Researcher: The target is mesencephalic astrocyte-derived neurotrophic factor homolog, from Panpulmonata.

Target sequence: MTFCLITKKEKNERDCEVCIGTIKKFKKEISDELYDNTEKLEAVFRKFCKKFPNGGKENRFCYYVGGTEDAATGILSNVIKPLSYHLPANKICEKLKAMDAQICELRHDVKPDYTKLNKMKVGELKKILSNWGEDSACKGCAEKSDFIKKIRE

Starting minibinder: SMSKKERVREIKKASKMSTYLQMELKNFSDPKNMALALSLIMQMSVLLKKVVKMLKNGEENAETERIIKELQKLVKQGQEIDLN

Backbone model:
Amino acid sequence: MTFCLITKKEKNERDCEVCIGTIKKFKKEISDELYDNTEKLEAVFRKFCKKFPNGGKENRFCYYVGGTEDAATGILSNVIKPLSYHLPANKICEKLKAMDAQICELRHDVKPDYTKLNKMKVGELKKILSNWGEDSACKGCAEKSDFIKKIRE
Amino acid sequence: SMSKKERVREIKKASKMSTYLQMELKNFSDPKNMALALSLIMQMSVLLKKVVKMLKNGEENAETERIIKELQKLVKQGQEIDLN
Repeated sequence: MTFCLITKKEKNERDCEVCIGTIKKFKKEISDELYDNTEKLEAVFRKFCKKFPNGGKENRFCYYVGGTEDAATGILSNVIKPLSYHLPANKICEKLKAMDAQICELRHDVKPDYTKLNKMKVGELKKILSNWGEDSACKGCAEKSDFIKKIRE
Repeated sequence: SMSKKERVREIKKASKMSTYLQMELKNFSDPKNMALALSLIMQMSVLLKKVVKMLKNGEENAETERIIKELQKLVKQGQEIDLN
């Protein structure tokens, strides 16, 4: 009797996926020196938020955390302060979830089916990694199996 | 070996982590996590004081590198502590 071991991510790994992915993207775009200046960090974060299409998931995340012009004032420190302490994205998002459950309920439209990754197009697999802020984790990926391996990690 | 710029950055990172843990100390709901945070604060305080004094004296040696790597481990542990 032969068992086929299937590696898959748990359902709750989509919890905070937009929050975590967006913060990972932001960290990748800033220099290490920026963490020492919270005023500049906040200004750069607001500029970063302007890059996302209006109505998109990252734009909504930015709105919920106070990073857009039309968002509530005075709440952006709840992202900027944990960033300045070098907390990892998942810890920042756990703190944000406790403050506003809507932040971690945001999900991307591309939903990975871990049992059917080999049937997906490479472009869809790349999109999943990009949504997670993990584009750089697949540096050197050339074949579909490389992307699938990174997603299952 | 680390550059001078990298050493300063890691020292600042450890100082910030210590400040963060001190600010959050009363907010840890699990006493084990509070005790761990306090232990990390104390260890980082001792190592930060020592490495800053060594660098002020121009001592950039294997012991300096060892202390900074230990600070990096403590920072990583601090990053992983759950408040709840």

Modeller: Every complex here is modelled, and every binding outcome is a prediction rather than a measurement.

Researcher: The first round mutates the binder with Ile41Leu in helix 2 and Gln79Glu in helix 3. What happens?

Modeller: The pair is expected to hurt badly, and no reliable complex emerges. Gln79 originally hydrogen-bonds to the target's His86 backbone and rests against its Pro88, while Ile41 has no consistent contact. Glutamate cannot donate that bond, a plausible cause, though the mutations aren't separated.

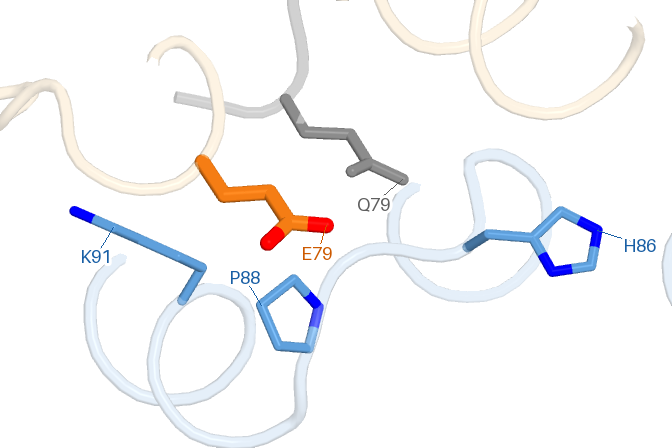
Gln79Glu near target His86, Pro88 and Lys91, with the old side chain gray, the new one orange and target residues blue. Only one of the repeated predictions is pictured each time, with dashes for its possible hydrogen bonds; the text follows the consensus of the predictions, so the two can differ.

Researcher: What about Tyr20Phe in helix 1 with Ile81Glu in the tail loop?

Modeller: That ranks far worse. Tyr20 lies against target Tyr85 and Leu87, and Ile81 grazes target Lys91, but the mutant can't be placed confidently, so its contacts are unknown.

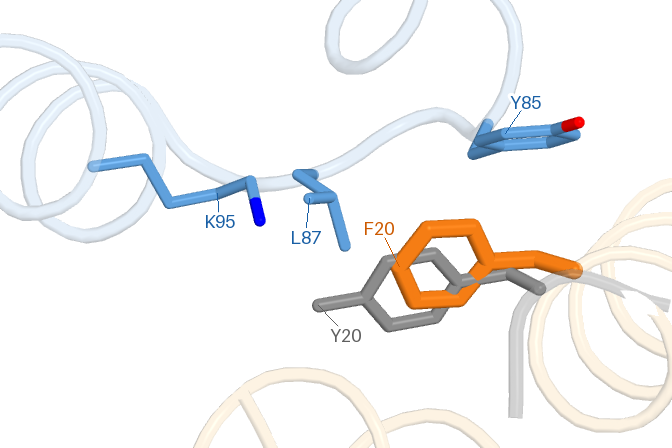
Tyr20Phe beside target Tyr85, Leu87 and Lys95.

Researcher: And Tyr20Phe with Lys13Ile, also in helix 1?

Modeller: This is predicted to be neutral, so the starting design remains the template. Ile13 meets target His86 as lysine does, and Phe20 keeps tyrosine's packing while adding target Lys95. Elsewhere, new backbone hydrogen bonds may offset the salt bridges lost by binder Arg9 and Asp82.

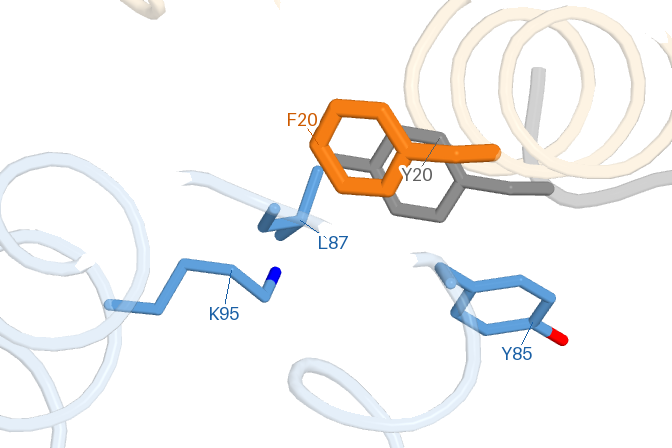
Tyr20Phe with target Tyr85, Leu87 and Lys95.

Researcher: How does Met17Ile in helix 1 fare alone?

Modeller: It ranks better and becomes the template. Methionine brushes target Tyr85 and Leu87; isoleucine also skims target His86, and binder Thr19 now settles against target Tyr85. The shorter, branched side chain may let the helix seat more snugly.

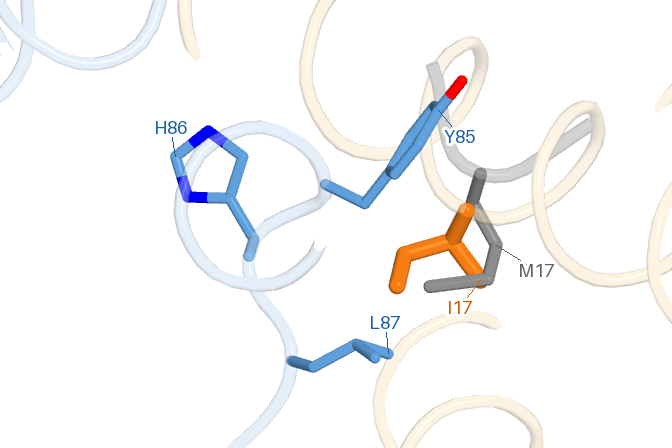
Met17Ile facing target Tyr85, His86 and Leu87.

Researcher: What do Arg9Asn and Lys13Gln do on that helix?

Modeller: They are predicted to impair binding severely, leaving no trustworthy pose. In the template, Arg9 forms a salt bridge with target Asp32, and Lys13 leans on target His86. Removing two positive charges near an acidic patch could be responsible.

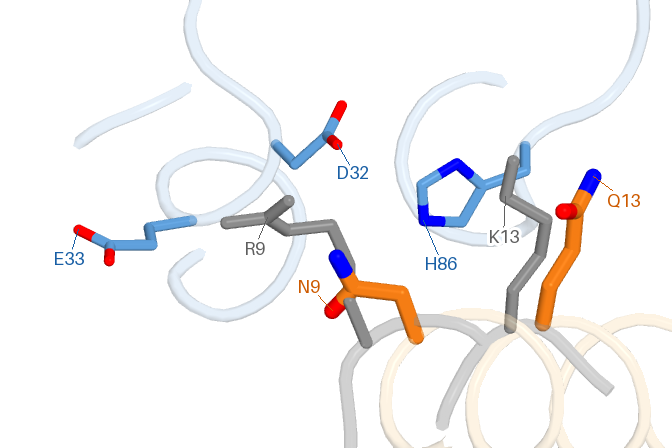
Arg9Asn and Lys13Gln near target Asp32, Glu33 and His86.

Researcher: And Glu80Ala, in helix 3?

Modeller: It's a poorer predicted binder. Glu80 only grazes target Pro88 and Lys91, whereas Ala80 hydrogen-bonds to that lysine through its backbone. These contacts don't explain the decline.

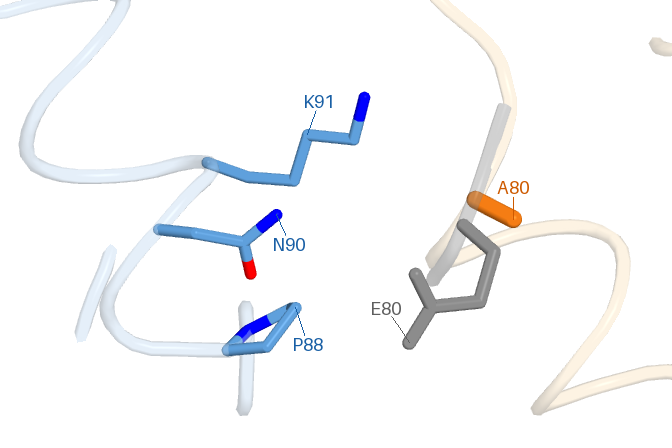
Glu80Ala beside target Pro88, Asn90 and Lys91.

Researcher: Suppose Glu80Arg comes with Met23Phe in helix 1.

Modeller: That ranks worse. Phe23 sits against target Tyr85 as methionine does, and Arg80 keeps only a faint contact with target Lys91. Both replacements of Glu80 remove a negative charge near that lysine, which may matter, though Phe23 could contribute here.

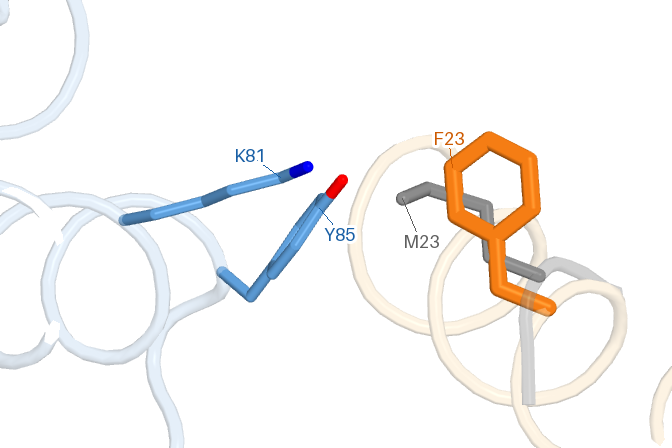
Met23Phe near target Lys81 and Tyr85.

Researcher: What about Tyr20Phe with Gln79Phe?

Modeller: The combination is predicted to be strongly deleterious. Phe20 preserves the packing on target Tyr85 and Leu87. Phe79 contacts target Leu87, Pro88 and Lys91, but gives up glutamine's bond to the target's His86 backbone. Binder Asp82 also loses its salt bridge, and new tail contacts apparently don't compensate.

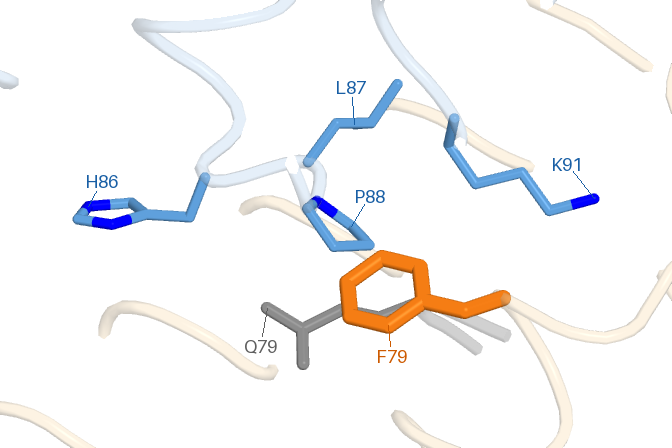
Gln79Phe among target His86, Leu87, Pro88 and Lys91.

Researcher: How do Lys12Tyr and Lys13Gln in helix 1 compare with the template?

Modeller: They rank far worse. Tyr12 trades a salt bridge with target Asp36 for simple packing, while Gln13 stays against target His86 and adds a bond to the target's Tyr85 backbone. Binder Arg9 switches its bridge from target Asp32 to Asp36, suggesting too few positive charges remain to serve both acids.

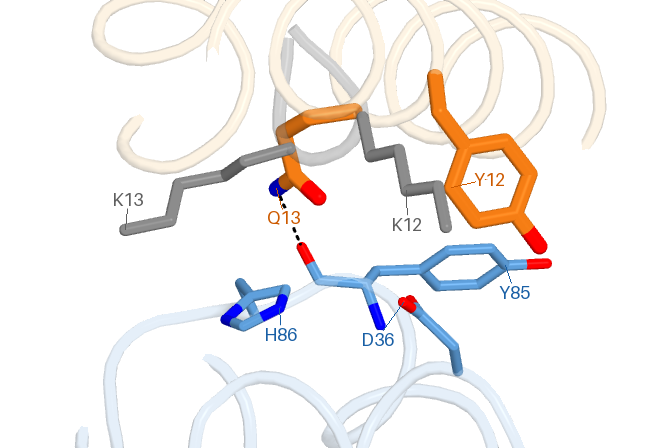
Lys13Gln and Lys12Tyr with target Asp36, Tyr85 and His86.

Researcher: And Ile17Ser with Ile81Trp?

Modeller: This is a much poorer predicted binder, with no dependable placement. Both isoleucines touch the target only lightly in the template. Serine may be too small and polar beside target Tyr85 and Leu87, or tryptophan too bulky beside target Lys91.

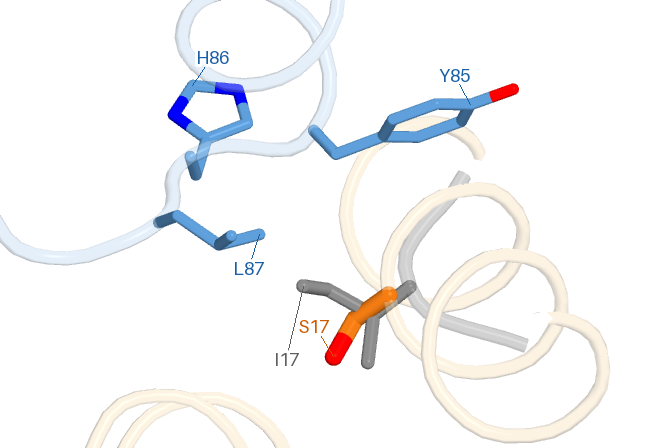
Ile17Ser facing target Tyr85, His86 and Leu87.

Researcher: What follows from Lys16Arg in helix 1 plus Gln79Met?

Modeller: They are expected to hurt greatly, and the pose becomes uncertain. Lys16 normally bonds to the target's Tyr35 and Ser84 backbones, pairs with its Asp36 and lies along its Tyr85. Arginine keeps the charge but may not fit that arrangement, while methionine cannot supply Gln79's hydrogen bond.

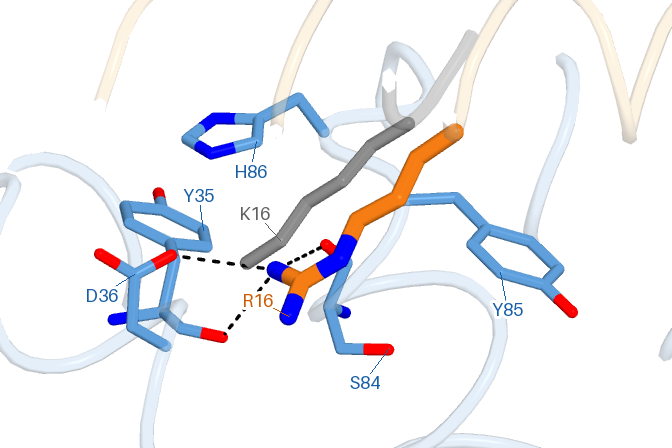
Lys16Arg among target Tyr35, Asp36, Ser84, Tyr85 and His86.

Researcher: What about Arg9Ala with the reversal Ile17Met?

Modeller: That ranks worse. Ala9 loses the bridge to target Asp32, Met17 no longer reaches target His86, and binder Thr19 comes off target Tyr85. Undoing the earlier gain could suffice, so alanine's own cost is unclear.

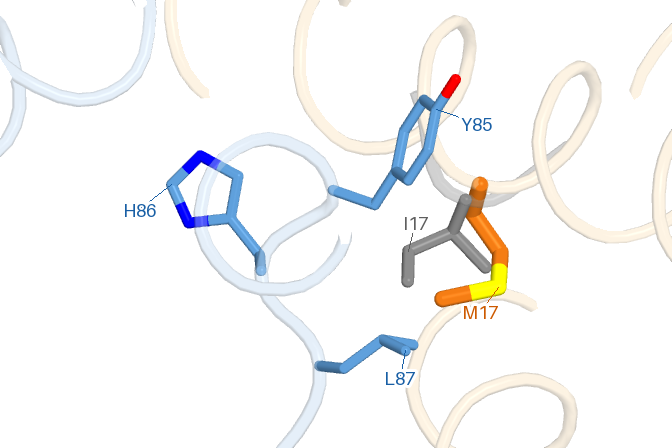
Ile17Met beside target Tyr85, His86 and Leu87.

Researcher: And Lys13Val with Asp30Asn, in the loop after helix 1?

Modeller: These are predicted to improve binding, and both join the template. Valine rests on target His86 as lysine does, suggesting that contact needs no charge. Position 30 has no lasting target contact either way, so the contacts don't reveal which mutation helps.

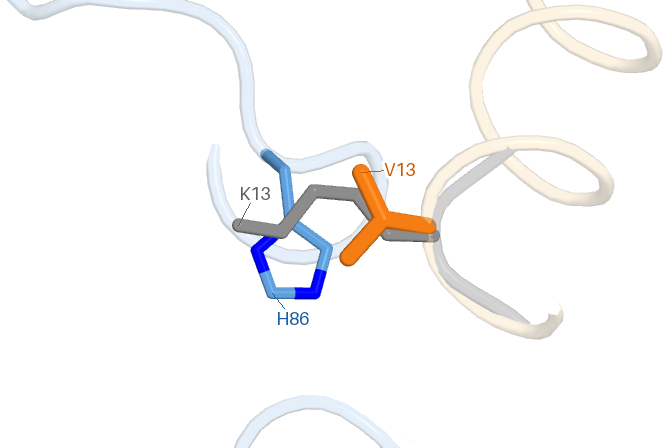
Lys13Val beside target His86.

Researcher: How about Met23Glu with Leu83Glu in the tail?

Modeller: The pair is predicted to be beneficial and is carried forward. Glu23 replaces methionine's packing on target Tyr85 with a hydrogen bond and adds a salt bridge to target Lys81. Where Leu83 has no stable partner, Glu83 pairs with target Lys91 and Lys95.

Binder Tyr20 also gains a hydrogen bond to target Lys95. Binder Glu80 and Asp82 lose their bonds to target Lys91, but Asp82 escapes the like charge of target Glu94. Better charge matching probably explains the joint gain.

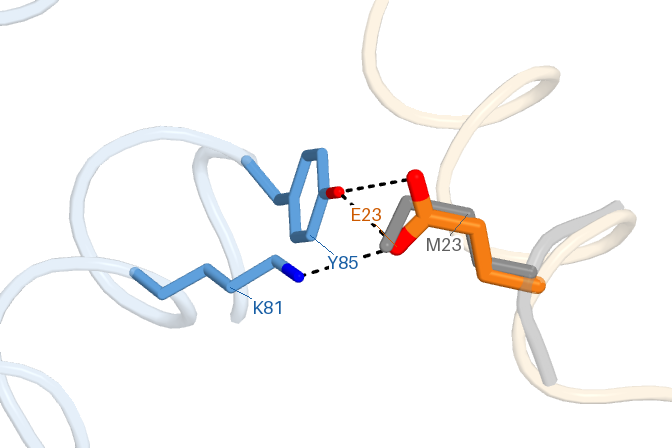
Met23Glu with target Lys81 and Tyr85.

Researcher: What do Arg9Lys and the tail mutation Asp82Tyr do?

Modeller: They rank far worse. Lys9 keeps arginine's bridge to target Asp32, while position 82 goes from grazing target Lys91 to hydrogen-bonding with target Asn90. However, binder Tyr20 loses target Lys95, and binder Glu83 loses its bridge to target Lys91. That hints at a disturbed tail, without clearing Lys9.

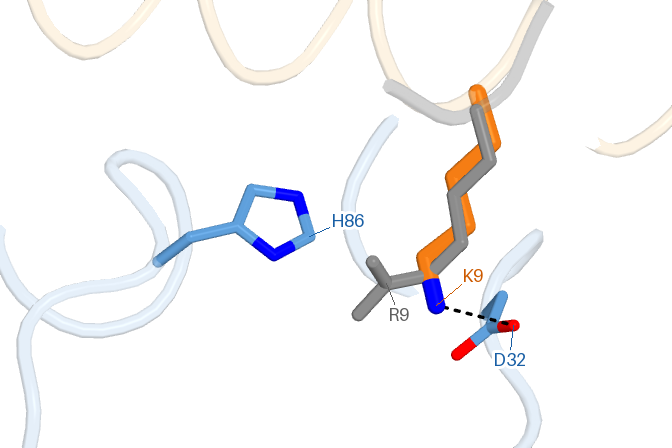
Arg9Lys near target Asp32 and His86.

Researcher: And Lys12Met with Tyr20Phe?

Modeller: They are predicted to impair binding sharply. Met12 merely brushes target Asp36, where lysine forms a salt bridge. Phe20 retains its packing but lacks the hydroxyl that bonds to target Lys95, and binder Glu83 loses its bridge to target Lys91. Since Tyr20Phe appears in a neutral pair earlier, Lys12Met is suspect, although the hydroxyl may matter more in this template.

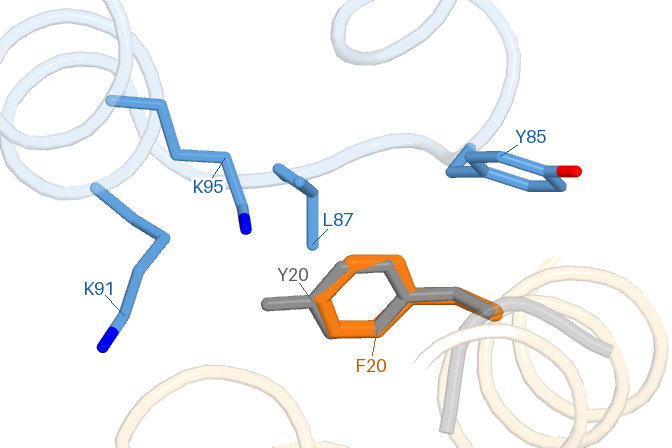
Tyr20Phe among target Tyr85, Leu87, Lys91 and Lys95.

Researcher: Which design is best overall?

Modeller: The one carrying Lys13Val, Met17Ile, Met23Glu, Asp30Asn and Leu83Glu. It ranks far better than the start, with a confidently predicted interface.

Its sequence: SMSKKERVREIKVASKISTYLQEELKNFSNPKNMALALSLIMQMSVLLKKVVKMLKNGEENAETERIIKELQKLVKQGQEIDEN

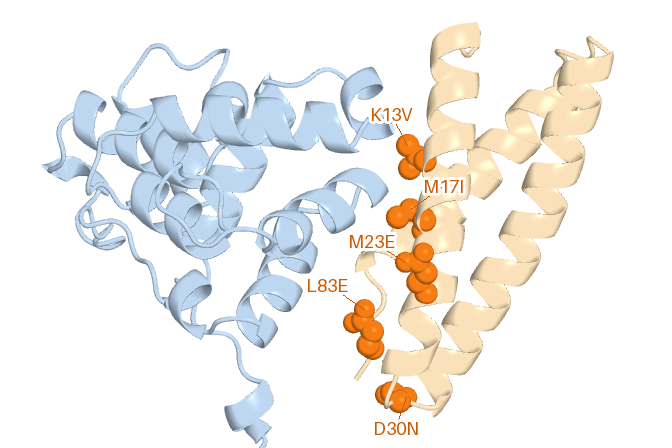
The whole final complex, with the target pale blue, the binder pale orange and side chains that differ from the start as orange spheres.

Researcher: So what does this target want from a binder?

Modeller: The predictions favor a helix with a nonpolar middle between oppositely charged ends. At one end, binder Arg9, Lys12 and Lys16 supply positive charge to target Asp32 and Asp36. In the middle, binder Val13, Ile17, Thr19 and Tyr20 cover target Tyr85, His86 and Leu87 with branched side chains and an aromatic ring. At the other end, binder Glu23 and Glu24, joined by Glu83 from the tail, meet target Lys81, Lys91 and Lys95. Binder Gln79 adds an amide bonded to the target's His86 backbone.

They disfavor removing the charge at binder position 80, and designs that neutralize position 9 or 12 or replace Gln79 also rank worse. So do those with Arg9Lys, Lys16Arg, serine at 17 or bulky aromatics at 81 or 82. Apart from Glu80Ala, these warnings come from paired mutations, so individual blame remains an inference.